A minibinder against a DUF1566 domain-containing protein

The target is a DUF1566 domain-containing protein from an Actinomycetota bacterium.

Target sequence: MRILRWALLGAVAVLVSCGGGSSPTSNEAGEKAAYKVGDTGPGGGVIFYVNEAGFGNSDTEKTSIGSLCPTETCRYLEMALSDLPGQHPWEEAMAVAEAFSTPSATDWVLPSRDALNVMCKYAFGDTVNDVCNNDGAGSLSLKDKGFSPSNYWSSSHYFEDVAWTQDFLDGVQDGSRKVPEEAYYVRPVRAF

Starting binder: KKKKERPKISMGPELTEEEAQDMFDQAREYVRERTEDPDDVDKDEVYEKMMEQLERYRRRKRR

Here is the predicted structure of the unmutated complex.
Amino acid sequence: MRILRWALLGAVAVLVSCGGGSSPTSNEAGEKAAYKVGDTGPGGGVIFYVNEAGFGNSDTEKTSIGSLCPTETCRYLEMALSDLPGQHPWEEAMAVAEAFSTPSATDWVLPSRDALNVMCKYAFGDTVNDVCNNDGAGSLSLKDKGFSPSNYWSSSHYFEDVAWTQDFLDGVQDGSRKVPEEAYYVRPVRAF
Amino acid sequence: KKKKERPKISMGPELTEEEAQDMFDQAREYVRERTEDPDDVDKDEVYEKMMEQLERYRRRKRR
Repeated sequence: MRILRWALLGAVAVLVSCGGGSSPTSNEAGEKAAYKVGDTGPGGGVIFYVNEAGFGNSDTEKTSIGSLCPTETCRYLEMALSDLPGQHPWEEAMAVAEAFSTPSATDWVLPSRDALNVMCKYAFGDTVNDVCNNDGAGSLSLKDKGFSPSNYWSSSHYFEDVAWTQDFLDGVQDGSRKVPEEAYYVRPVRAF
Repeated sequence: KKKKERPKISMGPELTEEEAQDMFDQAREYVRERTEDPDDVDKDEVYEKMMEQLERYRRRKRR
């Protein structure tokens, strides 16, 4: 199964035959994978982030959106259509998110802190604030998008045995302990 | 039955990871100095102490 990352890189690439690939960029009209926020994504979920310049796992911030990209060249985040059943302690939250799959995608994960913030802004319709905030957010959003007004886990470590959460009641980011008594909602995402 | 009081920890976004770790380490040392067996530091007490420090920090910042 091995996506053949290397083997293909070395062997195929070469190949020579690829004559004129320059035009894919000029094919924005024929380019069929252009998604917008709100679209159904290729994994069967909802697109909630688009960065046409691209983002990737190029370094650094474990809280970042880029940390979720399995490559250097993602453009989208997609979220599952609904929360996973129940609320979960952090270790379980990580595991259930990674176990989630749809017919078309198996690479779902728990969102990073920054991806969770973008999801929260999508849930509120907040296009104004850096950190999700329902003070200026549209009111139509949370229930219509299947979110609970409660805490959601991120995969992002804060310090010691504490990980970041965000409360979709009001957008407040917080740190919560990775202990069995702290259980919160999980909405898996994937970057592609 | 003392379901007790495992403190509800609200760490908020005010501190960077490094600042939060430093505050935790100071709280741990405070508790450790007051524990008969320094290898048996109760982490719940550390978080209680850290919460006191964080609350004081928040009052000073008063955004």

All structures and binding effects described here are computed predictions, not experimental measurements.

(1) R6Y with M50Y: a far worse binder, by prediction. In the starting design, the binder's loop residue R6 forms a salt bridge with target E181 while lying near the like-charged R177, and M50 in helix 2 rests against target F159. Tyrosine removes the charge at one position and adds bulk at the other. The variant cannot be placed reliably on the target, and neither substitution can be singled out. The starting design remains the incumbent.

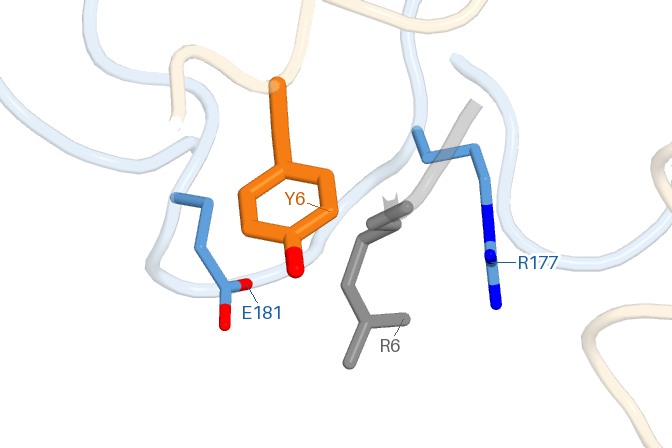
R6Y overlaid on the earlier pose, with the old side chain gray, the new one orange, and target R177 and E181 blue. These views use one predicted model apiece and draw its polar contacts as dashes; only those that persist from model to model count as bonds in the text.

(2) Together, I9Y, S10K, E17P and M50Y are predicted to make the design bind better. In the binder's loop, I9 touches only target R177, whereas Y9 also reaches V179 and E182 and pairs its backbone with that of R177. K10 trades serine's hydrogen bond to target D174 for one to N151, while still leaning on D174. In helix 1, P17 keeps the contact with target Y158 and adds W164. Y50 loses methionine's hold on target F159.

Elsewhere, binder M11 gains contact with target V162 and a backbone hydrogen bond to G175, and binder P13 meets target V172. Binder R6 loses its charge interactions, and L15 its bond to target Y158. Broader packing and backbone pairing plausibly outweigh these losses, though no one substitution can take the credit. All four carry forward in the new incumbent.

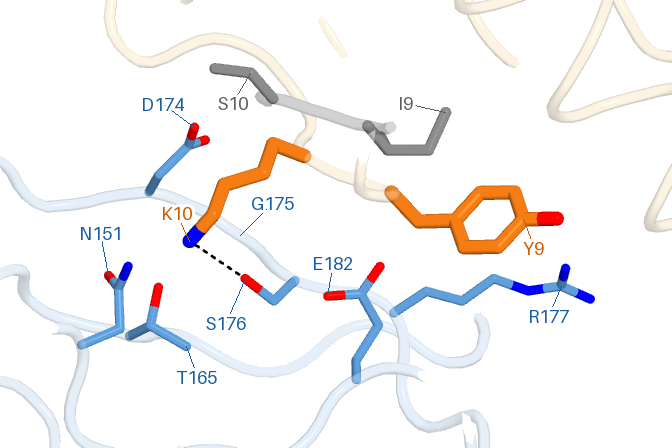
I9Y and S10K near target N151, D174, R177 and E182.

(3) It would seem that K8R, Y9E, K10R and A20V leave predicted affinity far lower. No dependable pose emerges. In the incumbent, K8 has no lasting contact, Y9 lies across target R177, V179 and E182, K10 bonds to target N151, and A20 of helix 1 nestles against target Y158 and F159. Glutamate may be repelled by E182, and valine may crowd the two rings. The incumbent stands.

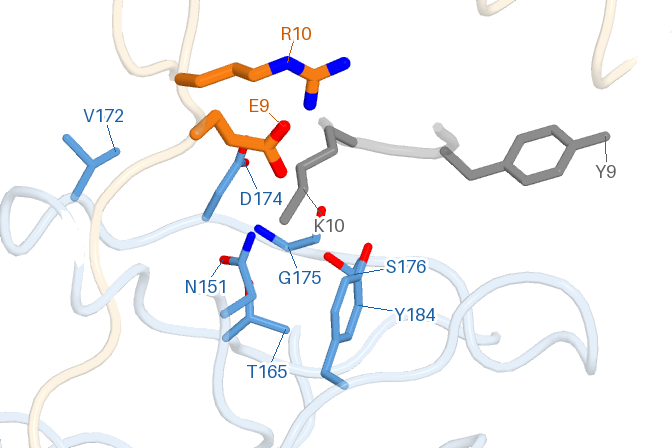
Y9E and K10R overlaid on the earlier pose, near target N151, D174 and Y184.

(4) The sequence containing K10Q, P13I, K43L and Y47L is modelled as binding much more loosely. Its position on the target is uncertain. The incumbent's loop residues K10 and P13 both touch target D174. From helix 2, K43 forms a salt bridge with target E160, and Y47 hydrogen-bonds to target D161 while contacting V162 and R177. Leucine can offer neither polar interaction to these acids, which may contribute to the decline. Nothing is retained.

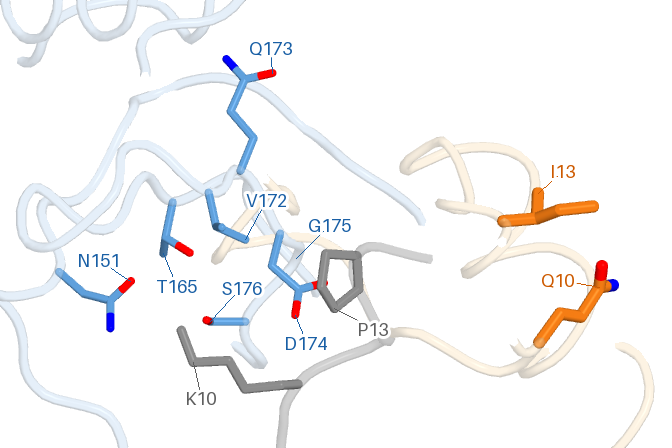
K10Q and P13I overlaid on the earlier pose, near target N151, V172 and D174.

(5) The prediction for K8R with F24M: greatly impaired binding. The variant has no trustworthy bound arrangement. Binder K8 lacks a steady partner, and arginine preserves its charge, whereas F24 in helix 1 presses against target F159 and E160. Exchanging that flat ring for a flexible chain seems the likelier cause, although K8R is not tested alone. Both are dropped.

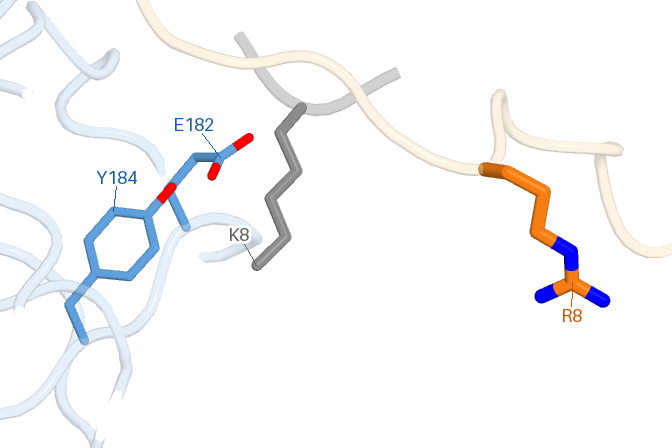
K8R overlaid on the earlier pose, beside target E182 and Y184.

(6) K10S with P13T: a much poorer binder, as computed. The incumbent's K10 bonds to target N151, and P13 sits against target V172 and D174. The new contacts cannot be assigned with confidence. Serine is simply the starting residue restored, so suspicion leans toward the loss of proline, whose ring may hold the loop in shape. The incumbent is unchanged.

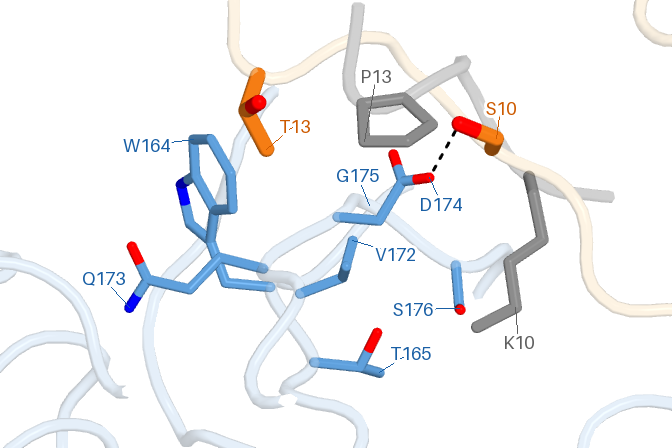
K10S and P13T near target W164, V172 and D174.

(7) L15Q and R28M are expected to make the design bind far worse. No reliable complex results. The incumbent's loop residue L15 only grazes target Y158, but R28 in helix 1 forms a salt bridge with target E160. Neutral methionine cannot replace that pairing, a plausible cost that cannot be separated from the effect of L15Q. Neither is kept.

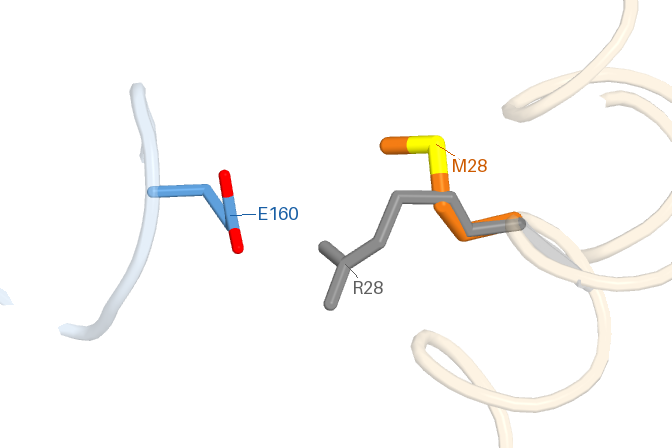
R28M overlaid on the earlier pose, beside target E160.

(8) M11E with Y47R appears to leave computed affinity much lower. The pose is unresolved. Binder M11 occupies a largely nonpolar patch formed by target Y158, F159, V162 and G175, while binder Y47 lies against target D161, V162 and R177. Burying glutamate in that patch is probably costly, as is bringing another arginine close to R177. The incumbent stays.

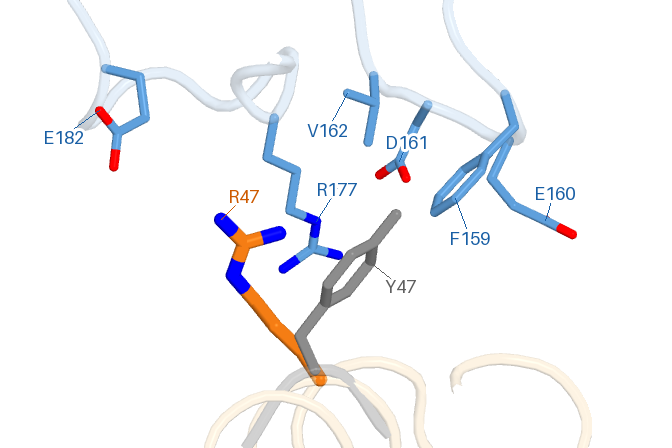
Y47R overlaid on the earlier pose, near target D161, V162 and R177.

(9) The sequence containing E5P, Y9R, M11F and T35S is predicted to bind far more loosely. It finds no convincing placement. The incumbent's loop residues E5 and T35 make no persistent contact, whereas Y9 and M11 pair with the target backbone at R177 and G175. Arginine at position 9 might be repelled by target R177, but four simultaneous substitutions leave the cause open. The variant is set aside.

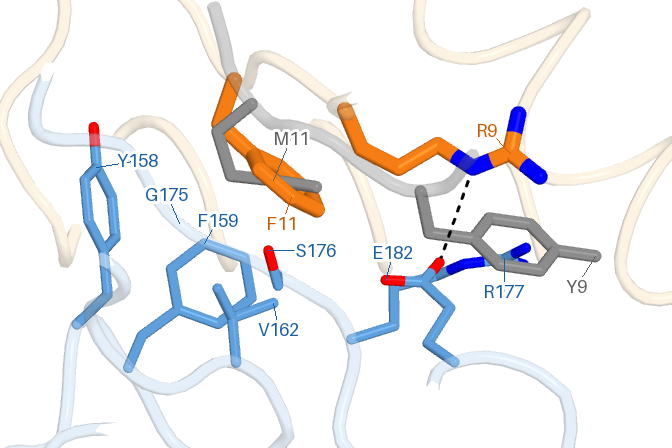
M11F and Y9R near target F159, V162, R177 and E182.

(10) The computed result for K10L, P17F, R28P and Y47F: severely impaired binding. The binder adopts a different pose. L10 merely brushes target R113 and D114 in place of N151 and D174, and F17 meets target E160 instead of Y158 and W164. P28 loses the salt bridge to E160, while F47, lacking a hydroxyl for target D161, moves to W164. Proline may also disrupt helix 1. None carries forward.

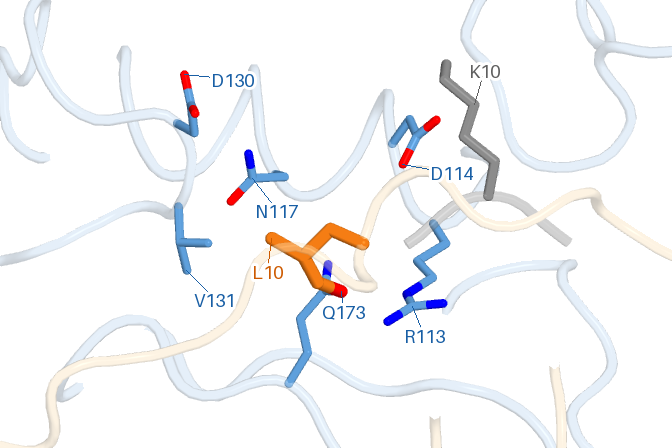
K10L with the old binder overlaid on the new pose, near target R113 and D114.

(11) Y9F, M11N, P17E and F24K: a far weaker predicted binder. No well-defined pose is found. Position 9 stays aromatic, but three nonpolar binder residues become polar or charged: M11 and F24, which touch target F159, and P17, which touches target Y158 and W164. Poorer coverage of these rings is a reasonable inference. The incumbent holds.

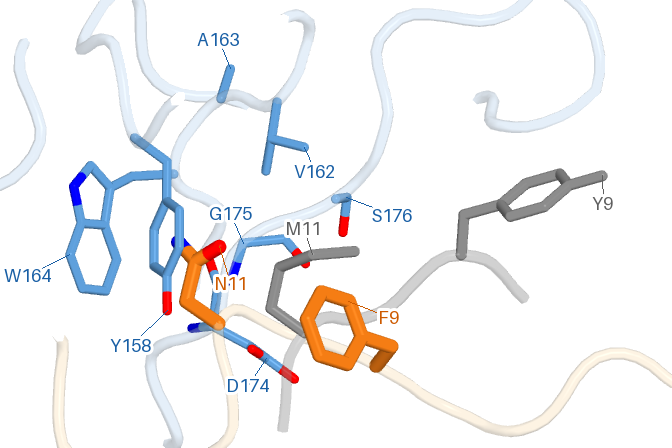
Y9F and M11N overlaid on the earlier pose, near target Y158, V162 and G175.

(12) T16L and Q21M make the design bind worse in the model. In the loop, L16 skims target Y158 just as threonine does, and in helix 1, M21 keeps glutamine's contact with target F159. Binder K10 leaves target N151 and D174 to hydrogen-bond with Y184. These contacts do not clearly explain the decline, and both substitutions are discarded.

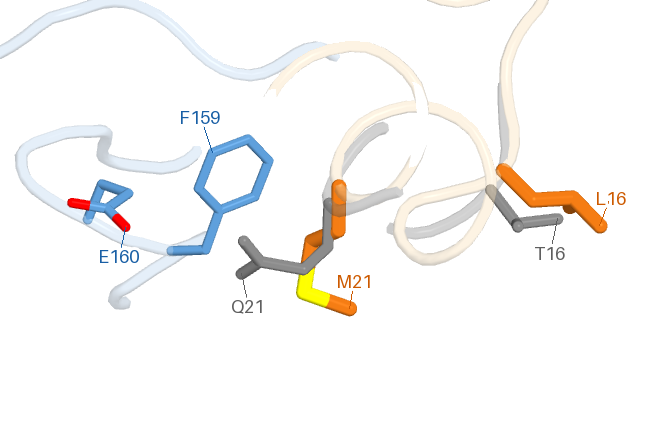
Q21M and T16L with target F159 and E160.

(13) It would seem that K10S with M11F leaves predicted affinity higher. S10 gives up target N151 and recovers its hydrogen bond to D174. F11 retains methionine's contacts with target F159, V162 and G175, exchanges Y158 for R177, and makes a backbone hydrogen bond to D174 instead of G175. Binder G12 bonds to target Y158, and binder R6 returns to target E181 and R177, while Y9 releases R177 and V179.

The phenyl ring may fill the nonpolar patch well while serine secures the adjacent backbone. Each substitution has already appeared in a much poorer variant, so a losing combination does not condemn all its members. The pair enters the new incumbent.

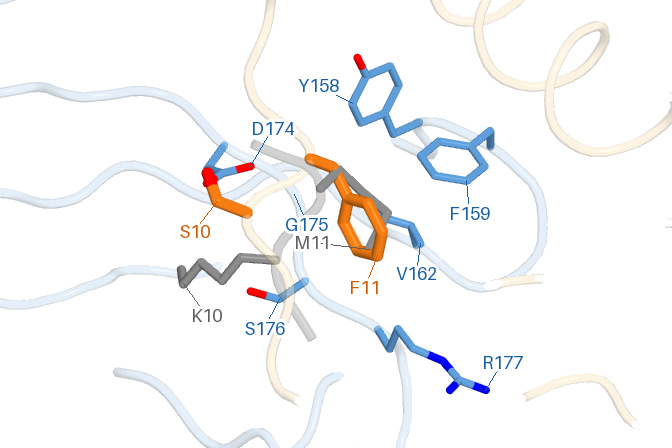
M11F and K10S near target F159, V162, D174 and R177.

(14) The sequence containing F11Y and D22E is expected to bind more loosely. Y11 keeps phenylalanine's contacts and adds target S176, while position 22 in helix 1 has no steady partner with either residue. Binder R6 loses its interactions with target E181 and R177, and binder K43 no longer packs against target E160. The added hydroxyl may sit poorly in a nonpolar site, though D22E could contribute. Neither is adopted.

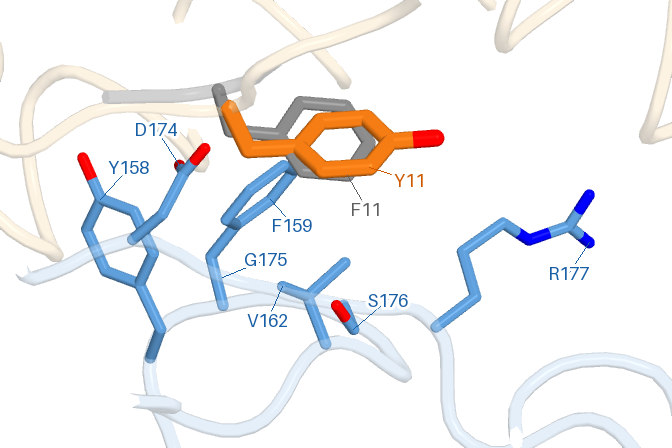
F11Y near target F159, V162, S176 and R177.

(15) The prediction for G12Y, L15H, Q21A and Y47F: sharply impaired binding. The bound geometry is uncertain. In the incumbent's loop, the backbones of G12 and L15 bond to target Y158, and G12 also bonds to D174. Binder Q21 and Y47 hydrogen-bond to target E160 and D161 respectively. Alanine and phenylalanine lack those polar groups, and tyrosine may not fit where glycine does. The incumbent remains.

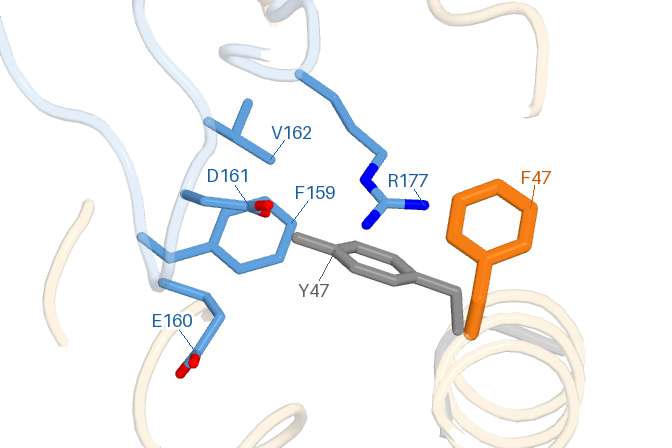
Y47F overlaid on the earlier pose, near target F159, D161, V162 and R177.

The best design is variant 13, which differs from the start by I9Y, M11F, E17P and M50Y. It is predicted to bind far better than the starting design, through a confidently modelled interface.

Final binder: KKKKERPKYSFGPELTPEEAQDMFDQAREYVRERTEDPDDVDKDEVYEKYMEQLERYRRRKRR

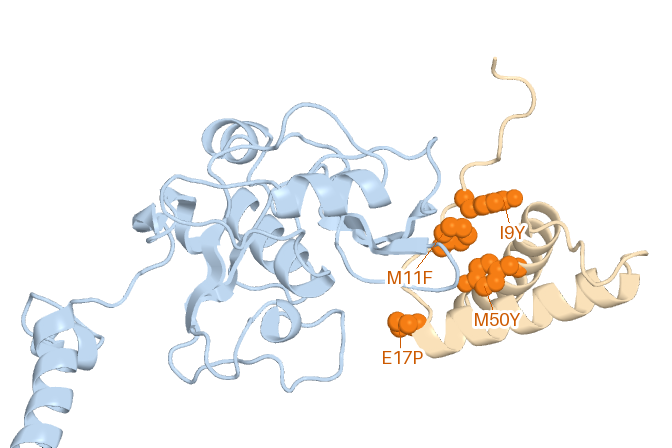
The final complex, with the target pale blue, the binder pale orange, and side chains that differ from the start as orange spheres.

The predictions favor a binder that covers target Y158, F159 and V162 with nonpolar surface: aromatic rings at F11, F24, Y47 and Y50, and compact side chains at P17 and A20. They also favor a closely fitted loop, in which S10 and the backbones of F11 and G12 hydrogen-bond to target D174, and P13 rests on target W164. Around this core, target E160 and D161 are met by the positive charges of binder R28 and K43 and the hydrogen-bonding groups of Q21 and Y47. Binder D44 pairs with target R177, and binder R6 with target E181.

Because every variant combines substitutions, these preferences remain inferences. With that limit, the predictions argue against polar or charged groups at binder position 11, replacing G12, P13 or F24, and removing the side chains that complement target E160 and D161.